Design review of a minibinder against a phage head-tail adaptor

An arginine, long and charged between a small serine and an alanine, stood out on the strands of the target, a phage head-tail adaptor from bacteria. Such a side chain can offer both a hydrocarbon stem for packing and a tip for hydrogen bonds.

Target sequence: MNPGELNCRITLLAEVKTADGQGGYETEYVSRAALWAKIMPVTAKTTDQYEQMTPEILYRIIIRYRRDVAVTDRIQYGSREFEQIGPPVDIEEKHAYLRLECREVVADAADD

Starting minibinder, 84 residues: MSYEEILRRLLELKKNASPEMKRAIDLLIRFYAAAERGDLREVKKLGEEIVAYAAVNEDEFDAYFSEAIAFFARRRRELQQQQQ

The predicted pose of the binder on its target:
Amino acid sequence: MNPGELNCRITLLAEVKTADGQGGYETEYVSRAALWAKIMPVTAKTTDQYEQMTPEILYRIIIRYRRDVAVTDRIQYGSREFEQIGPPVDIEEKHAYLRLECREVVADAADD
Amino acid sequence: MSYEEILRRLLELKKNASPEMKRAIDLLIRFYAAAERGDLREVKKLGEEIVAYAAVNEDEFDAYFSEAIAFFARRRRELQQQQQ
């Protein structure tokens, strides 16, 4: 990985859960770090002509290695927000870069 | 660690900080004040300001900010218990 390829400025969002007073939890996201990243779309191709007409777009986000990225963290890039679909991966176990496999979050009506 | 102890430590840290770090610490102090009163809207706004302002992105400062977020989470739980 060429370090100069990390040219997108992203924000990690920490998940904060609180009781909503109705027996459930309200989930909020708060900014916790800003870092440089590479964001790459990855097309999940479907070949079944009977069920799916469009491929799914996932995103691979590459950042410098750090131990504190939780699978529940989200990634914000400008007005766009991404959630992880699995745990962060230490690329080649080298402690140099992490790979985050993500999907983009559609706007959610979580405001009260 | 109590909110008052945290403030004393942040003010001590600020004494020897660069001008940019002093500004980041001031934002962190405001973050703790909002967190102490459980003000989610202000906490979120200040968090965005902190990450945008900490352009130097020192690993040490990230640790301080992570502690502040943990403080907010604990404080929200405490305030909810007081409502019972």

That arginine was target R32. Each step below made one or more changes to the incumbent, the best binder design up to that point. All structures and outcomes came from a structural model, and remain plausible predictions that no measurement has checked.

1. All told, the A54L variant was predicted to bind the target more weakly than the starting design. The change put a larger hydrophobic side chain in a binder loop. Neither version could be placed reliably on the target, so no contact explained the decline, and the starting design remained the incumbent.

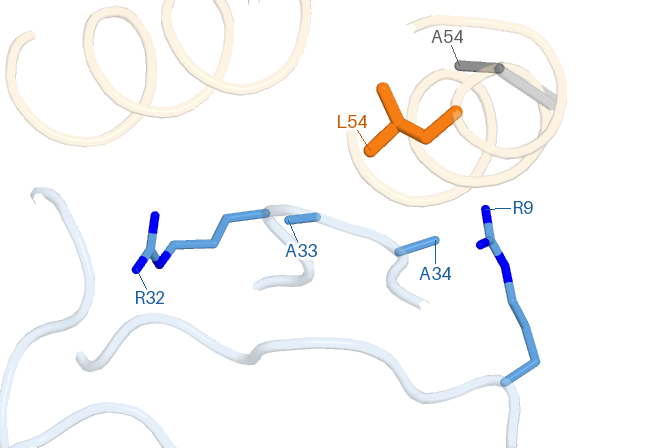
Binder change A54L, with the old side chain in gray, the new one in orange and target R9, R32, A33 and A34 in blue. Dashes in these pictures mark polar contacts in a single prediction; the text counts only contacts that most of the models share.

2. The effect of K44R on predicted binding was negative. This change in helix 3 kept the positive charge but spread it over a broader group. The binder still had no well-defined position, leaving the cause unknown, and K44 was kept.

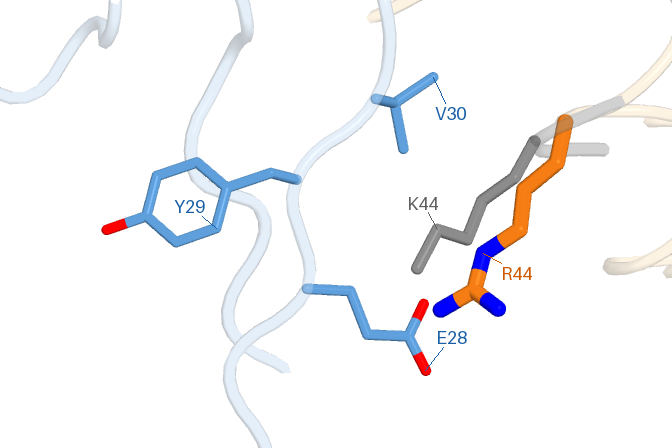
Binder change K44R with target E28, Y29 and V30.

3. F65Y went down as a large predicted improvement on the incumbent. The binder now took up a definite position, with Y65 in helix 4 hydrogen bonding to the backbone of target S31 and lying against target R32. Tyrosine differs from phenylalanine only by a hydroxyl, so the backbone bond probably helped to fix the helix on the strand. The variant became the incumbent.

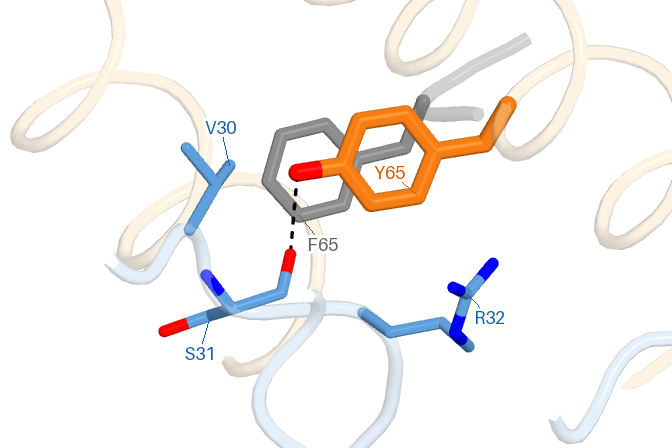
Binder change F65Y with target V30, S31 and R32.

4. Taken together, K44A, D62N and R76Y gave a variant expected to bind far more weakly. In the incumbent, binder K44 had formed a salt bridge with target E28, D62 with target R66, and R76 with target E26, while R76 also hydrogen bonded to target T18. With those binder charges removed, no reliable placement remained. Lost charge pairing was a likely cause, though no single change could be blamed, and all were dropped.

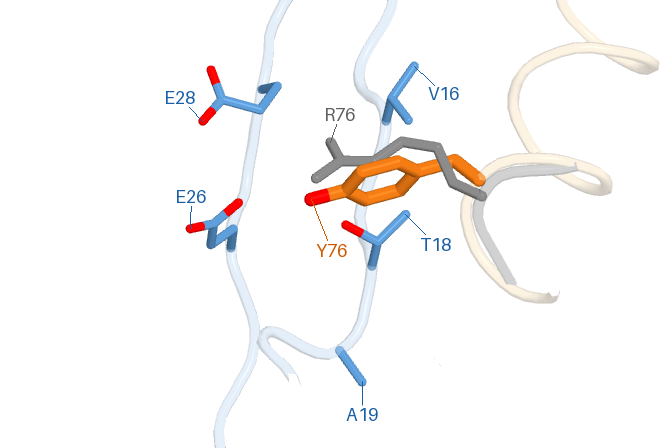
Binder change R76Y, with the variant laid onto the earlier design's pose beside target V16, T18, A19, E26 and E28.

5. The combined effect of V43M, D62R and R76D on modelled binding was strongly negative. V43 in helix 3 had rested on target V30, and D62 and R76 in helix 4 had faced opposite charges. The reversals would have set arginine near target R66 and aspartate near target E26. Repulsion may explain why the binder lost its defined position, although the longer methionine could also have contributed. The incumbent stood.

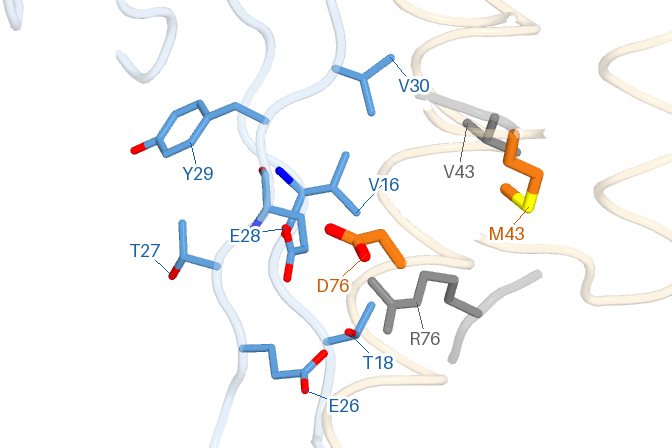
Binder changes R76D and V43M, overlaid on the earlier design's pose with target V16, T18, E26, E28 and V30.

6. V51W, S66Y and R76N marked a large predicted regression from the incumbent. Binder V51 had lain along target S31 to A34, and binder S66 had hydrogen bonded to target R32 and D68. Aromatic rings may have been too bulky at those sites, while asparagine lacked the reach and charge of R76. The variant had no dependable placement from which to separate these effects, and it was discarded.

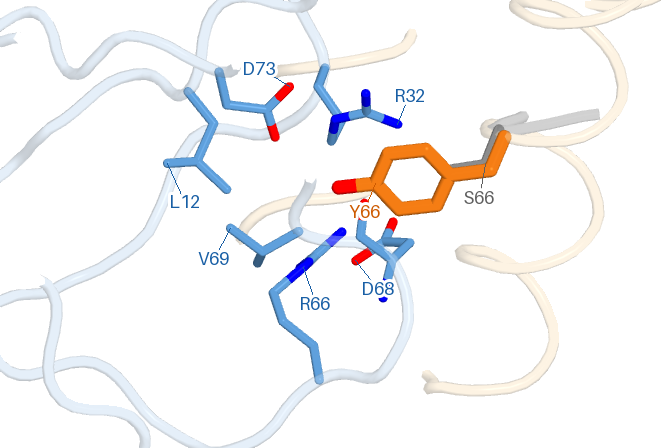
Binder change S66Y, overlaid on the earlier design's pose with target R32, R66, D68 and V69.

7. Overall, the F31M variant was computed to bind far more weakly. F31 had reached from helix 2 to pack against target V30, and with methionine there the model no longer settled on a complex. Both side chains are hydrophobic, which suggested that the ring's shape and rigidity mattered, either at the interface or in supporting the binder's helices. F31 stayed.

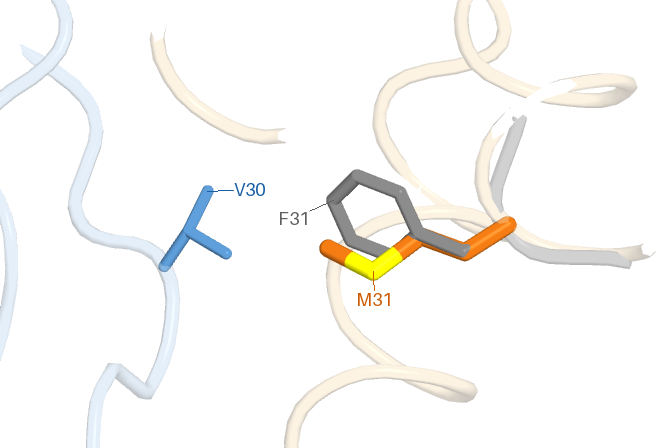
Binder change F31M, overlaid on the earlier design's pose with target V30.

8. The effect of V43W on predicted binding was sharply negative. Binder V43 had met target V30, as F31 had, and the tryptophan variant could not be positioned with any certainty. A compact valine apparently suited this hydrophobic junction, where an indole ring may have held the partners apart. V43 was retained.

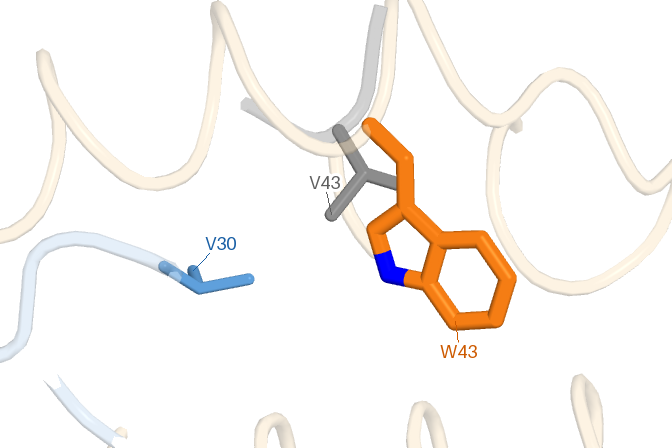
Binder change V43W, overlaid on the earlier design's pose with target V30.

9. K44E, F72E and R76I registered as a large computed regression. Binder F72 in helix 4 had covered target V16 and V30, a nonpolar surface poorly suited to glutamate. K44E also reversed the charge facing target E28, and R76I removed the group that had bonded to target T18 and E26. Any of these could have cost the binder its defined position, and none was carried forward.

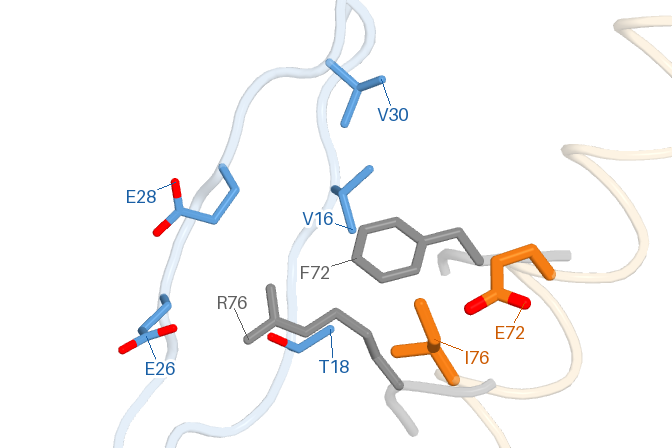
Binder changes R76I and F72E, overlaid on the earlier design's pose with target V16, T18, E26, E28 and V30.

10. In sum, the variant with E48R, Y65F and Q80M was predicted to bind far more weakly. Binder E48 had only grazed target S31, and Q80 had leaned on target A19. Y65F removed the hydroxyl bonded to the target S31 backbone, and the placement became uncertain again, as it had been before step 3. That made the reversion the leading suspect, without clearing the other changes. The incumbent held.

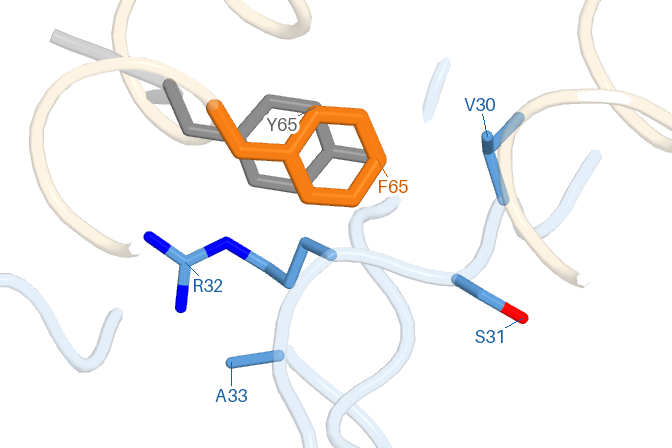
Binder change Y65F with target V30, S31, R32 and A33.

11. The joint effect of Y65Q, I69V and A73I, all in helix 4, on modelled binding was positive. Q65 kept both the hydrogen bond to the target S31 backbone and the packing against R32, so neither required a ring. Binder I69 had pressed on target A14 and R32, whereas the shorter V69 only brushed these and target V30 and S31. I73 lightly touched target E15 as well as V16, which A73 had already grazed. The binder shifted, bringing its R76 against target V16, while V51 lost its packing on target R32 and Q80 left target A19. The gain may have come from this reseating, but could not be assigned to one change. All three entered the new incumbent.

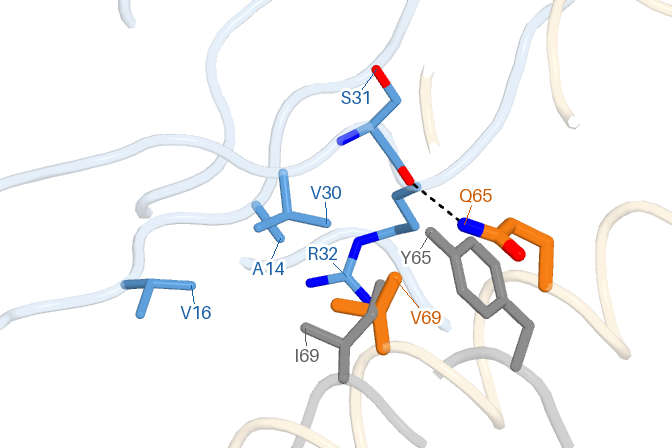
Binder changes I69V and Y65Q with target A14, V16, V30, S31 and R32.

12. Q65M went down as a predicted regression from the new incumbent. Methionine still lay against target R32 but had no amide to bond to the S31 backbone. Binder V51 and V69 closed onto target R32, while F31 lost its packing on target V30 and R76 on target V16. Together with step 3, this suggested that a hydrogen-bonding group at position 65 was worth more than hydrophobic contact alone. Q65 was kept.

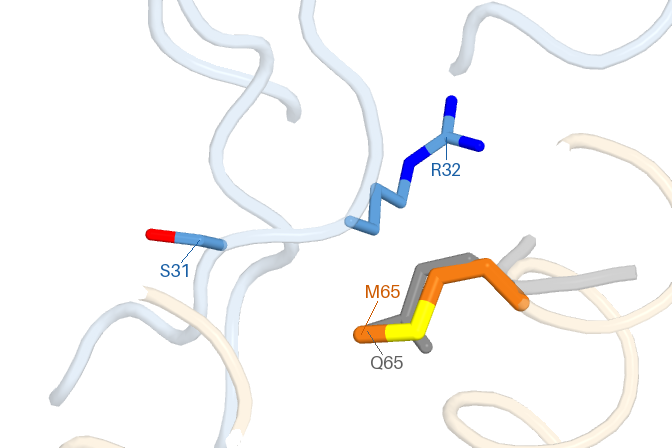
Binder change Q65M with target S31 and R32.

13. All told, the I73R variant was expected to bind far more weakly. Arginine replaced the light contacts of I73 with a hydrogen bond to the backbone of target E15. Binder V51 and V69 again gained packing on target R32, and R76 again lost it on target V16. The contacts did not readily explain so large a decline. One possibility was that a long, charged side chain near binder R76 cost more than its new bond returned. I73 stayed.

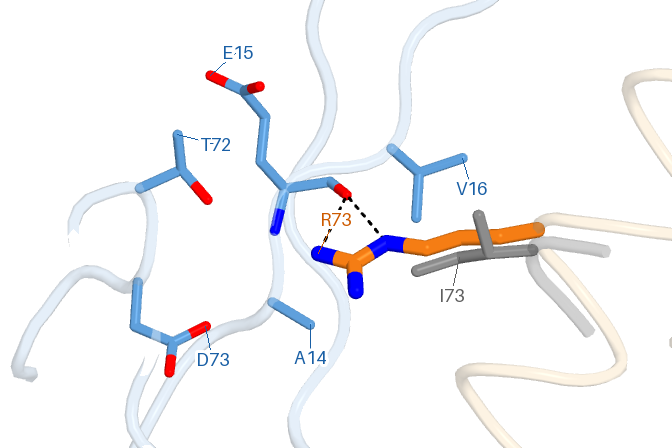
Binder change I73R with target A14, E15 and V16.

14. The effect of Y32W, E48N and R76L on computed binding was strongly negative. Binder Y32 in helix 2 had made no lasting target contact and E48 only a marginal one, whereas R76 had lain across target V16 and T18 and hydrogen bonded to T18. Leucine could not supply that bond, a plausible reason why no clear complex emerged, though tryptophan might also have disturbed the binder's fold. The changes were dropped.

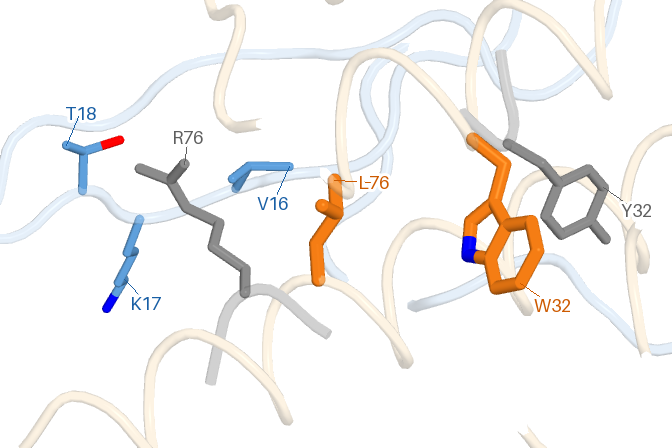
Binder changes R76L and Y32W, overlaid on the earlier design's pose with target V16, K17 and T18.

15. D59Y registered as about level with the incumbent in predicted binding. Neither aspartate nor tyrosine at this helix 4 position made persistent contact with the target, which probably explained why so different a side chain was tolerated. The incumbent kept D59.

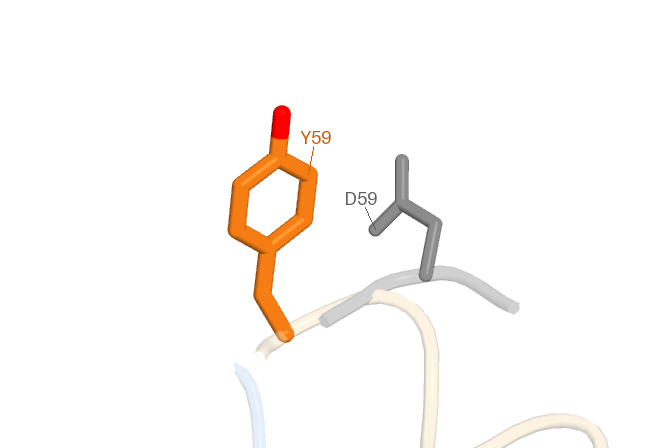
Binder change D59Y, with the old binder laid onto the new pose and no target residue near enough to be drawn.

16. On balance, the S66K variant was predicted to bind far more weakly. Binder S66 had hydrogen bonded to target R32 and D68 and nestled against R32. Lysine packed against target D68 and formed a salt bridge with it, but gave up the contacts with R32. A small hydroxyl seemed better suited to this spot between opposite charges than a long cation, which could attract one neighbour while repelling the other. S66 was retained.

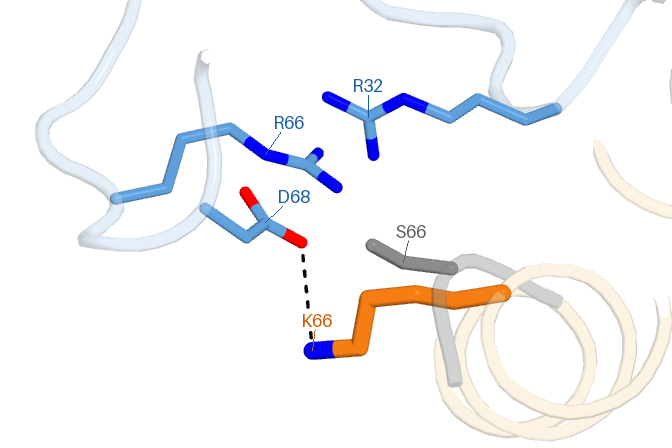
Binder change S66K with target R32, R66 and D68.

The best design overall was the incumbent from step 11, which differed from the start by F65Q, I69V and A73I. It had a confidently modelled interface and was predicted to bind far better than the starting design.

Final sequence: MSYEEILRRLLELKKNASPEMKRAIDLLIRFYAAAERGDLREVKKLGEEIVAYAAVNEDEFDAYQSEAVAFFIRRRRELQQQQQ

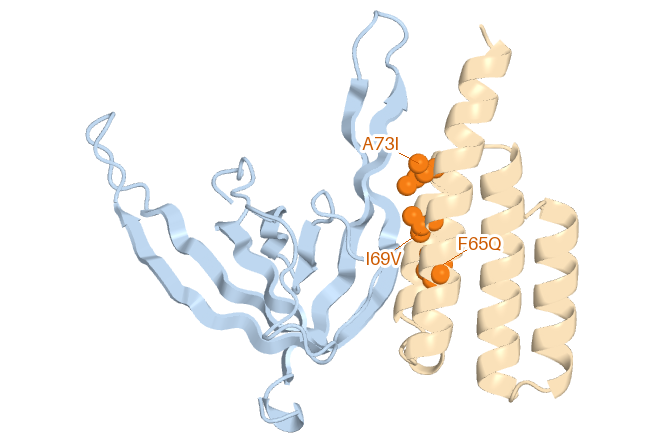
The whole final complex, with the target in pale blue, the binder in pale orange and side chains that differ from the start as orange spheres.

The predictions favored a binder that laid helices 3 and 4 across the target's strands and met the region around target R32 with neutral polar side chains. At binder position 65 they favored a group able to hydrogen bond to the target S31 backbone while packing against R32, as glutamine and tyrosine did. At position 66 they favored a small serine linking target R32 and D68. Beside this polar centre, the preferred hydrophobic cover was an aromatic F31 and a compact V43 on target V30, each supported by a single-change step.

The rest of the favored interface set binder F72 on target V16, V51 on target S31 and A33, D62 on target A33, L40 and a positive K44 at target E28, and a long, hydrogen-bonding R76 across target V16 and T18. The evidence here was less direct: once the binder had a defined position, these residues were changed only in groups, and L40 was never changed.

The predictions disfavored a purely nonpolar residue at 65, lysine at 66, a bulky ring at 43, loss of the ring at 31, arginine at 73, and combinations that removed or reversed the charges at 44, 62 and 76. They did not reward a new hydrogen bond or salt bridge in itself, and favored keeping the existing fit around target V16, V30 and R32.